Biochemist: The target is the putative phosphocarrier protein HPr from Amygdalobacter.

Target sequence: MVQKVVKFHCHANEQMKLVANLIQKASGYQSHISLETNGRKANCKSLLGMMSLGMQDDCEITITCDGADENEAIEDLVGYLSK

Starting minibinder sequence: SSEELKKLEKKFEEVFKEYAKLDLKDVDEELEKALKKAQKSLVKNADDDELFIKSLKKLIEILEKIIEKARNN

In silico complex, binder last:
Amino acid sequence: MVQKVVKFHCHANEQMKLVANLIQKASGYQSHISLETNGRKANCKSLLGMMSLGMQDDCEITITCDGADENEAIEDLVGYLSK
Amino acid sequence: SSEELKKLEKKFEEVFKEYAKLDLKDVDEELEKALKKAQKSLVKNADDDELFIKSLKKLIEILEKIIEKARNN
Repeated sequence: MVQKVVKFHCHANEQMKLVANLIQKASGYQSHISLETNGRKANCKSLLGMMSLGMQDDCEITITCDGADENEAIEDLVGYLSK
Repeated sequence: SSEELKKLEKKFEEVFKEYAKLDLKDVDEELEKALKKAQKSLVKNADDDELFIKSLKKLIEILEKIIEKARNN
């Protein structure tokens, strides 16, 4: 199990597309992947779960990856979210 | 990317807020299956604006039907 904190940057107007692309990327890994922010936690492979987090620009997000490919998953997702 | 997408995202937020308030133990099995399929379709079509918009409209429609049935129960 590996965990990292990132600051989320969301350019205006296409938050749902960003979330959908994040889910696509996360679904390519076998690891269980969760995001936590604002006292809420969601499975990164679940659209409605992710939409319930209330991800906002400039918020801190904790990413947790647990599985055989956890190191690859966390590096990829951290890189995606911090751009 | 378009005004249509912005309008649909706003509508989704409103509908999802109502959906999240529901006690979901009485959701119709057919609607629950359709909801899972619509979520997968939206994610699959993230890179095609036209298909993404169509998928989002369908997702909203299914959520509205679930809300309506829950209120009429």

Structural biologist: All the structures and outcomes here are computed predictions, and none has been checked by experiment.

Biochemist: After Val27→Ile, does the binder bind the target more or less avidly?

Structural biologist: Far less avidly, the prediction suggests. Binder Val27 sits in a loop and has no steady contact with the target, yet with isoleucine the binder can't be placed reliably. The extra methyl group might disturb the binder's own packing, but the contacts don't explain the loss. The starting design remains the baseline.

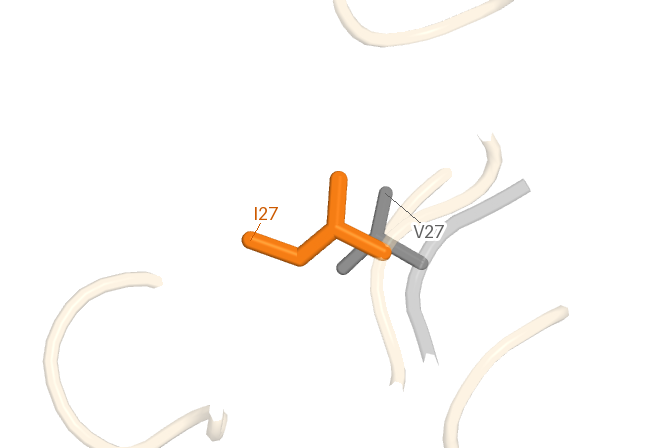
Val27→Ile is shown with the old side chain in gray and the new in orange; target residues, blue in close-ups, are too distant to appear here. Throughout, dashed lines are the polar contacts of just the one model drawn; the text follows the consensus of the predictions, so the two can differ.

Biochemist: Can you tell me whether Lys6→Ala improves or worsens binding?

Structural biologist: Neither; it is predicted to be neutral. Lys6, in the binder's first helix, rests against target Asn13, and so does alanine, while binder Glu9 also picks up a contact with Asn13. The long, charged side chain seems dispensable, but the mutation isn't kept.

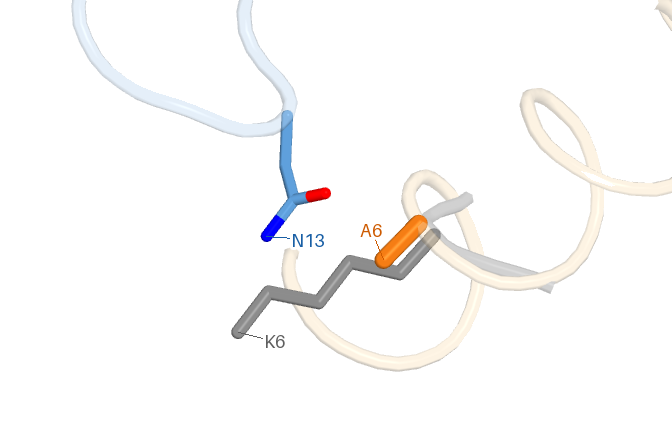
Lys6→Ala is shown beside target Asn13.

Biochemist: Is the Leu56→Tyr candidate going to bind the target worse?

Structural biologist: No, better, according to the prediction. In the binder's third helix, both leucine and tyrosine lie against target Met16. Around them, binder Leu42 gains a contact with Met16, while binder Glu9 trades its packing there for a hydrogen bond to the Met16 backbone and a contact with target Asn13. Aromatic rings pair well with methionine, so tyrosine may seat it more snugly. This candidate becomes the baseline.

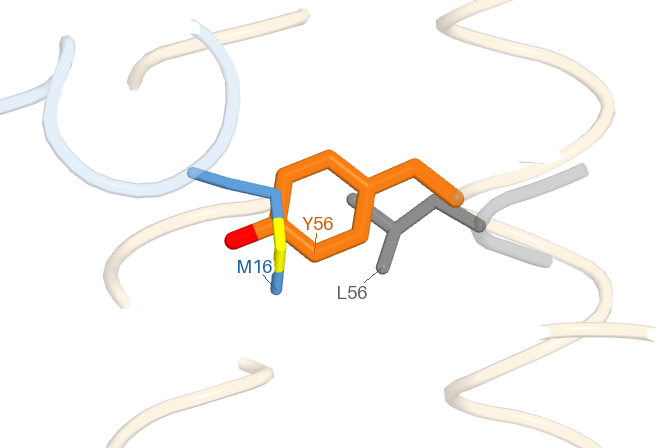
Leu56→Tyr is shown with target Met16.

Biochemist: With Tyr56 in place, does Lys6→Ala make the binder hold on more or less avidly?

Structural biologist: Apparently neither; modelled binding looks unchanged. Alanine again preserves lysine's contact with target Asn13, and this time nothing shifts elsewhere. The baseline keeps Lys6.

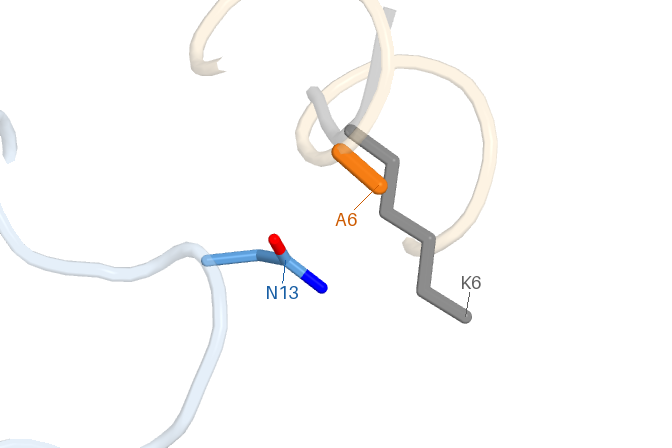
Lys6→Ala appears next to target Asn13.

Biochemist: Does Leu42→Lys improve or worsen binding?

Structural biologist: It greatly worsens predicted binding. Leu42, in the binder's second helix, touches both Met16 and Leu47 of the target, whereas the lysine candidate has no dependable bound arrangement. The likely trouble is burying a charge between two greasy side chains, where it loses water and finds no partner. Leucine stays.

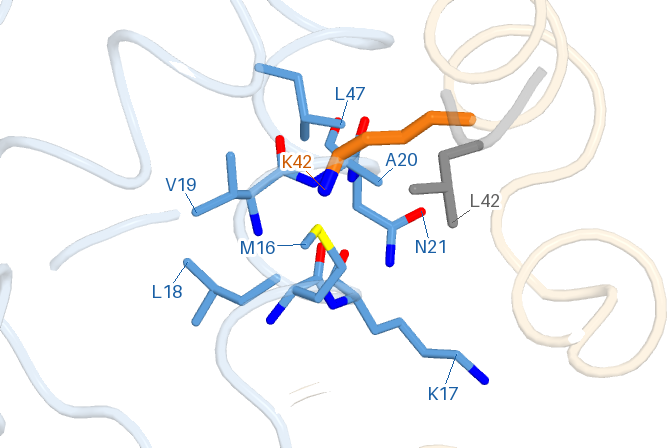
Leu42→Lys is laid onto the earlier design's pose, with target Met16 through Asn21 and Leu47.

Biochemist: Is the Asp47→Gly candidate going to bind worse?

Structural biologist: No, it is expected to bind about equally. Binder Asp47 lies in a loop and only grazes target Asn21 and Gln24, and glycine makes no lasting contact. Those glancing touches probably contribute little. The baseline is unchanged.

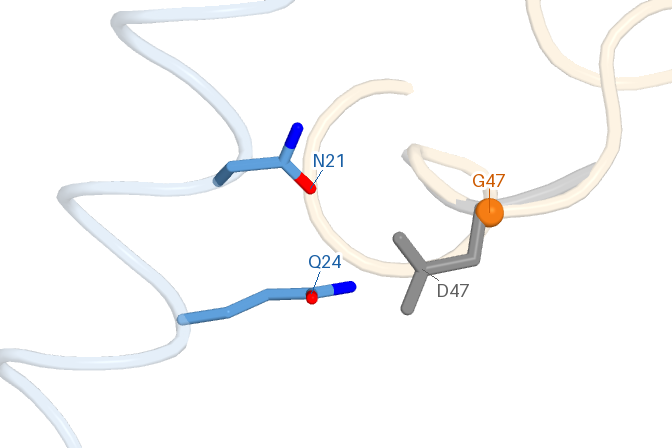
Asp47→Gly is shown near target Asn21 and Gln24.

Biochemist: After Gln39→Trp, is binding more or less avid?

Structural biologist: Much less avid, as modelled. From the binder's second helix, Gln39 leans on target Leu47 and Leu48 and hydrogen-bonds to the Leu48 backbone. With tryptophan, no convincing complex emerges. Although the neighbors are hydrophobic, I suspect the rigid double ring is too large for the space. The mutation is dropped.

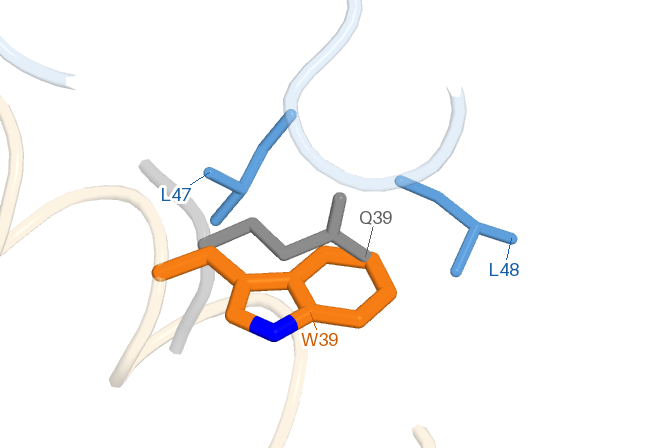
Gln39→Trp is shown with target Leu47 and Leu48.

Biochemist: Can you tell me whether Ala46→Asn helps or hurts binding?

Structural biologist: It hurts badly in the prediction. Ala46, in a binder loop, nestles against target Ala20 and Asn21, and asparagine replaces that packing with a hydrogen bond to Asn21. Farther off, binder Phe12 and Gln39 both lose target Leu48, and Gln39 bonds instead to the backbone of target Lys45 and Leu47. The larger side chain seems to push the binder out of register, at a cost the new bonds don't repay. Alanine stays.

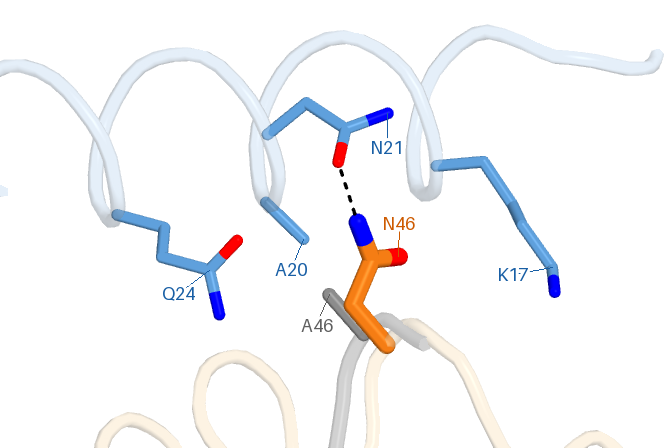
Ala46→Asn is shown among target Lys17, Ala20, Asn21 and Gln24.

Biochemist: Is the Ala46→Asp candidate going to bind worse than the baseline?

Structural biologist: Yes, far worse, by the prediction. Alanine's close fit against target Ala20 and Asn21 gives way to a complex whose geometry is uncertain. Aspartate is about the size of asparagine, and since both fare poorly, bulk and polarity are a likelier cause than charge alone. This mutation is also set aside.

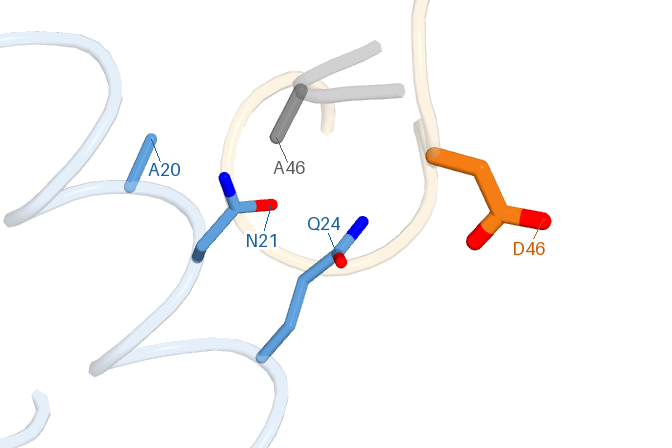
Ala46→Asp is overlaid on the earlier design's pose, beside target Ala20, Asn21 and Gln24.

Biochemist: After Lys6→Gln, does the binder bind more or less avidly?

Structural biologist: Neither, it seems; predicted binding is about the same. Glutamine meets target Asn13 as lysine does, which again suggests that this contact needs no positive charge. The baseline stands.

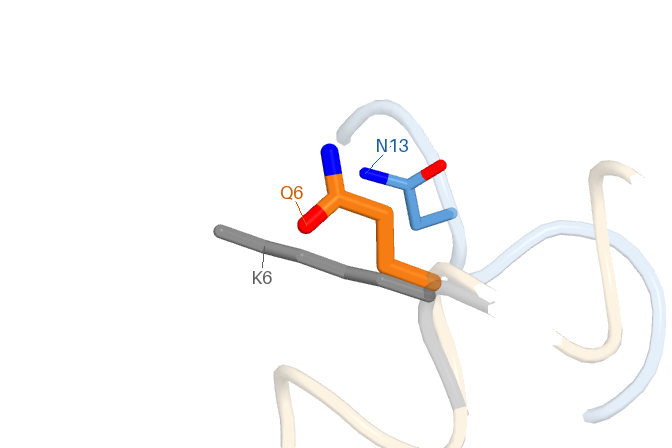
Lys6→Gln is shown alongside target Asn13.

Biochemist: Does Lys6→Ser improve or worsen binding?

Structural biologist: Neither; the computed effect is neutral. Serine is much shorter than lysine but still touches target Asn13, so reach appears unimportant here. It isn't carried forward.

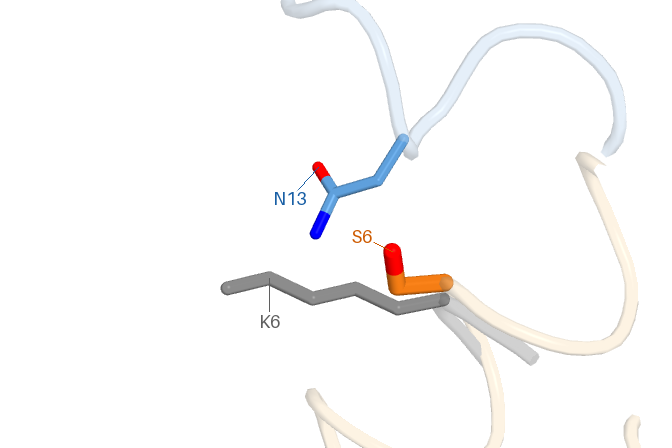
Lys6→Ser is drawn with target Asn13.

Biochemist: Will the Lys6→Pro candidate bind worse?

Structural biologist: No, about equally, as predicted here. The contact with target Asn13 survives the swap. Proline usually disrupts helices, but it may be tolerated this near the start of the binder's first one. The baseline retains lysine.

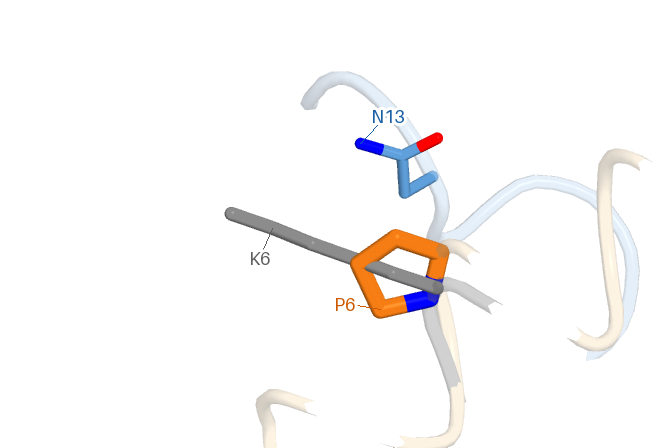
Lys6→Pro is shown next to target Asn13.

Biochemist: With Glu9→Gln, is binding more or less avid?

Structural biologist: Apparently neither; the expected affinity hardly moves. Glu9, in the binder's first helix, contacts target Asn13 and hydrogen-bonds to the backbone of target Met16. Glutamine merely brushes target Gln15, Met16 and Met51. I infer that glutamate's charge and hydrogen bond bring little net benefit. The mutation isn't adopted.

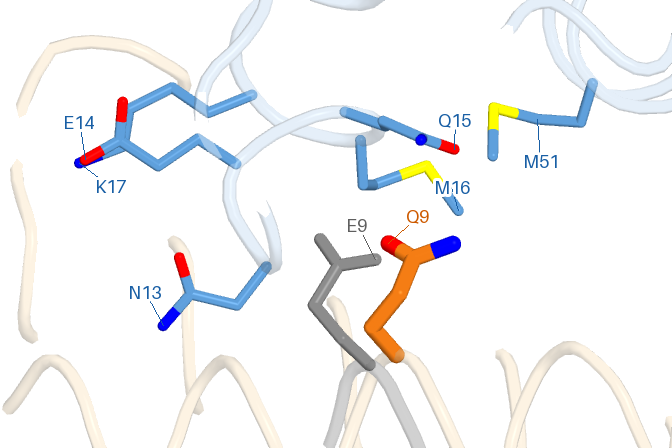
Glu9→Gln is shown with target Asn13 through Lys17 and Met51.

Biochemist: Can you tell me whether Phe52→Asp improves or worsens binding?

Structural biologist: It is predicted to worsen it severely. Phe52, in the binder's third helix, lies against target Met16 and Lys17, and with aspartate the binder finds no well-defined position. One might imagine the acid pairing with Lys17, but binder Asp49 already makes that salt bridge. Replacing a broad nonpolar ring with a small charge beside methionine probably does the damage. Phenylalanine stays.

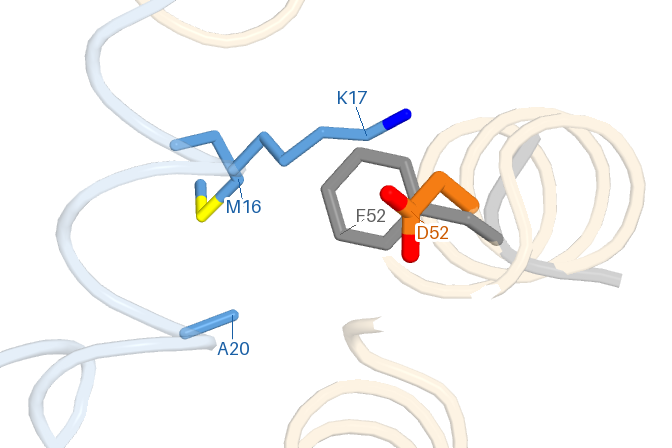
Phe52→Asp is placed on the earlier design's pose, with target Met16, Lys17 and Ala20.

Biochemist: Is the Gln39→Thr candidate going to bind worse?

Structural biologist: No, modelled binding is about equal. Threonine still touches target Leu47 and Leu48, though without glutamine's backbone hydrogen bond. Binder Val43 gains target Ala20, while binder Phe12 loses target Leu48 and binder Leu42 loses target Leu47. Taken with the tryptophan result, this suggests that fitting the space matters more than making that bond. The baseline keeps glutamine.

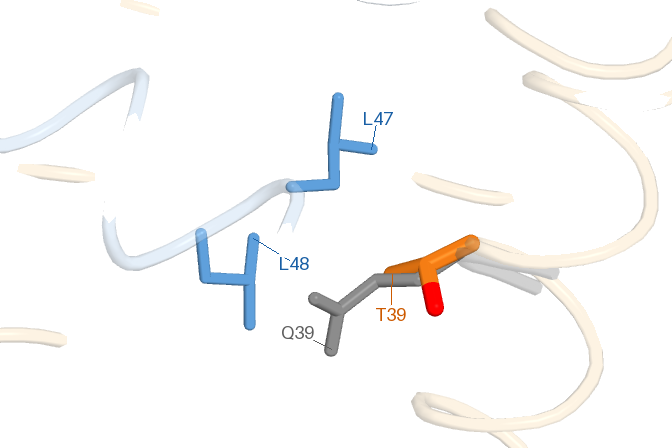
Gln39→Thr is shown beside target Leu47 and Leu48.

Biochemist: After Lys6→Met, does the binder hold the target more or less avidly?

Structural biologist: Neither, going by the prediction. Methionine takes over lysine's contact with target Asn13 and adds no others, so a greasy side chain seems to find nothing to exploit here. The baseline is the same.

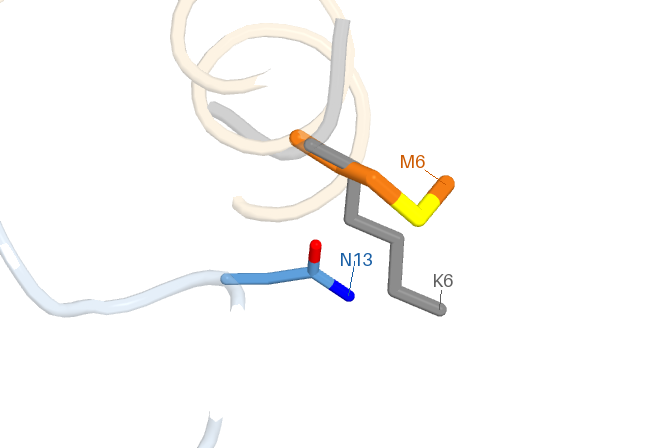
Lys6→Met appears with target Asn13.

Biochemist: Does Lys69→Arg strengthen or weaken binding?

Structural biologist: Neither; it looks neutral in the prediction. At this position, late in the binder's third helix, neither residue steadily touches the target. Exchanging one positive side chain for another away from the interface plausibly changes little, and lysine is retained.

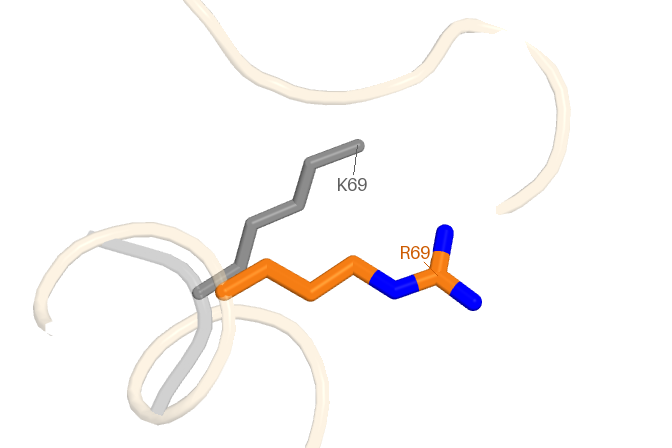
Lys69→Arg is shown with no target residue near enough to draw.

Biochemist: Is the Tyr56→Trp candidate going to bind worse?

Structural biologist: Yes, it is predicted to bind worse. Tyrosine contacts only target Met16, while tryptophan also reaches target Leu47 and Met51. Binder Leu8 and Glu9 gain packing on Met16, and the backbone of binder Ala46 bonds to target Lys17. However, binder Phe12 loses Met16, binder Phe16 loses Met51, and Glu9 loses target Asn13. The bigger ring may win its contacts by displacing well-seated phenylalanines, so touching more of the target needn't help. Tyrosine stays.

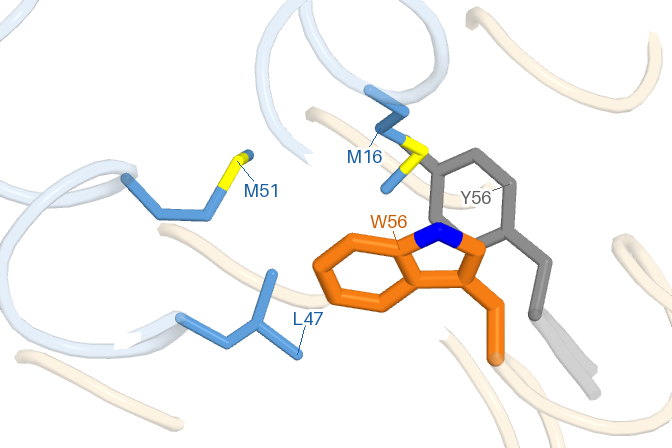
Tyr56→Trp is shown with target Met16, Leu47 and Met51.

Biochemist: After Glu9→Thr, does the binder bind more or less avidly?

Structural biologist: More avidly, the prediction indicates. Threonine keeps the contact with target Asn13 and gives up the hydrogen bond to the target's Met16 backbone, so the contacts alone don't explain the gain. Removing the charge is unlikely to be enough, since glutamine does that without benefit. A shorter side chain may simply fit better against this target loop. This candidate becomes the baseline.

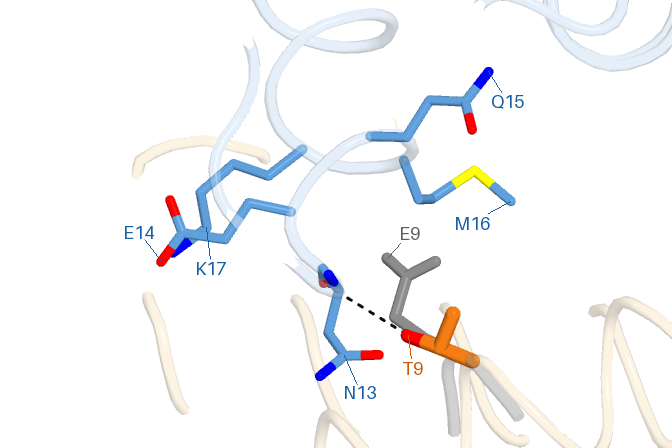
Glu9→Thr is shown with target Asn13 through Lys17.

Biochemist: Which design comes out best overall?

Structural biologist: The one carrying Leu56→Tyr and Glu9→Thr. It is predicted to bind better than the starting design, and its interface is modelled with confidence.

Final sequence: SSEELKKLTKKFEEVFKEYAKLDLKDVDEELEKALKKAQKSLVKNADDDELFIKSYKKLIEILEKIIEKARNN

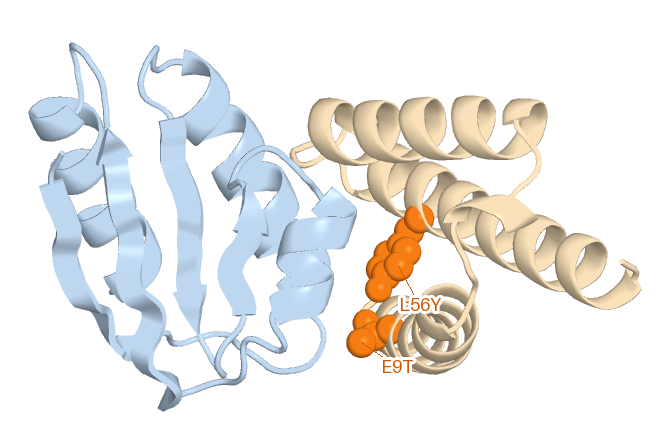
The whole final complex has the target in pale blue and the binder in pale orange, with the side chains from Glu9→Thr and Leu56→Tyr as orange spheres.

Biochemist: So what does this target want from a binder?

Structural biologist: The predictions favor a fitted hydrophobic surface over target Met16, Leu47, Leu48 and Met51. Binder Phe12, Leu42, Phe52 and Tyr56 gather around Met16, while binder Phe12, Phe16 and Leu35 cover Leu48. At position 56, tyrosine does better than either leucine or tryptophan. Alongside, binder Val43 rests on target Ile23 and Gln24, and binder Asp49 pairs with target Lys17. The roles of Phe12, Phe16, Leu35, Val43 and Asp49 are inferred from contacts, since no candidate mutates them.

Elsewhere on the binder, the predictions favor modest size: alanine at 46, glutamine or threonine at 39, and threonine at 9. Position 6 accepts every replacement tried, and the mutations at 47 and 69 make little difference. They argue against a charge in place of Leu42 or Phe52, a bulky ring at 39, a larger polar residue at 46, and isoleucine at 27, even though that position lies away from the target.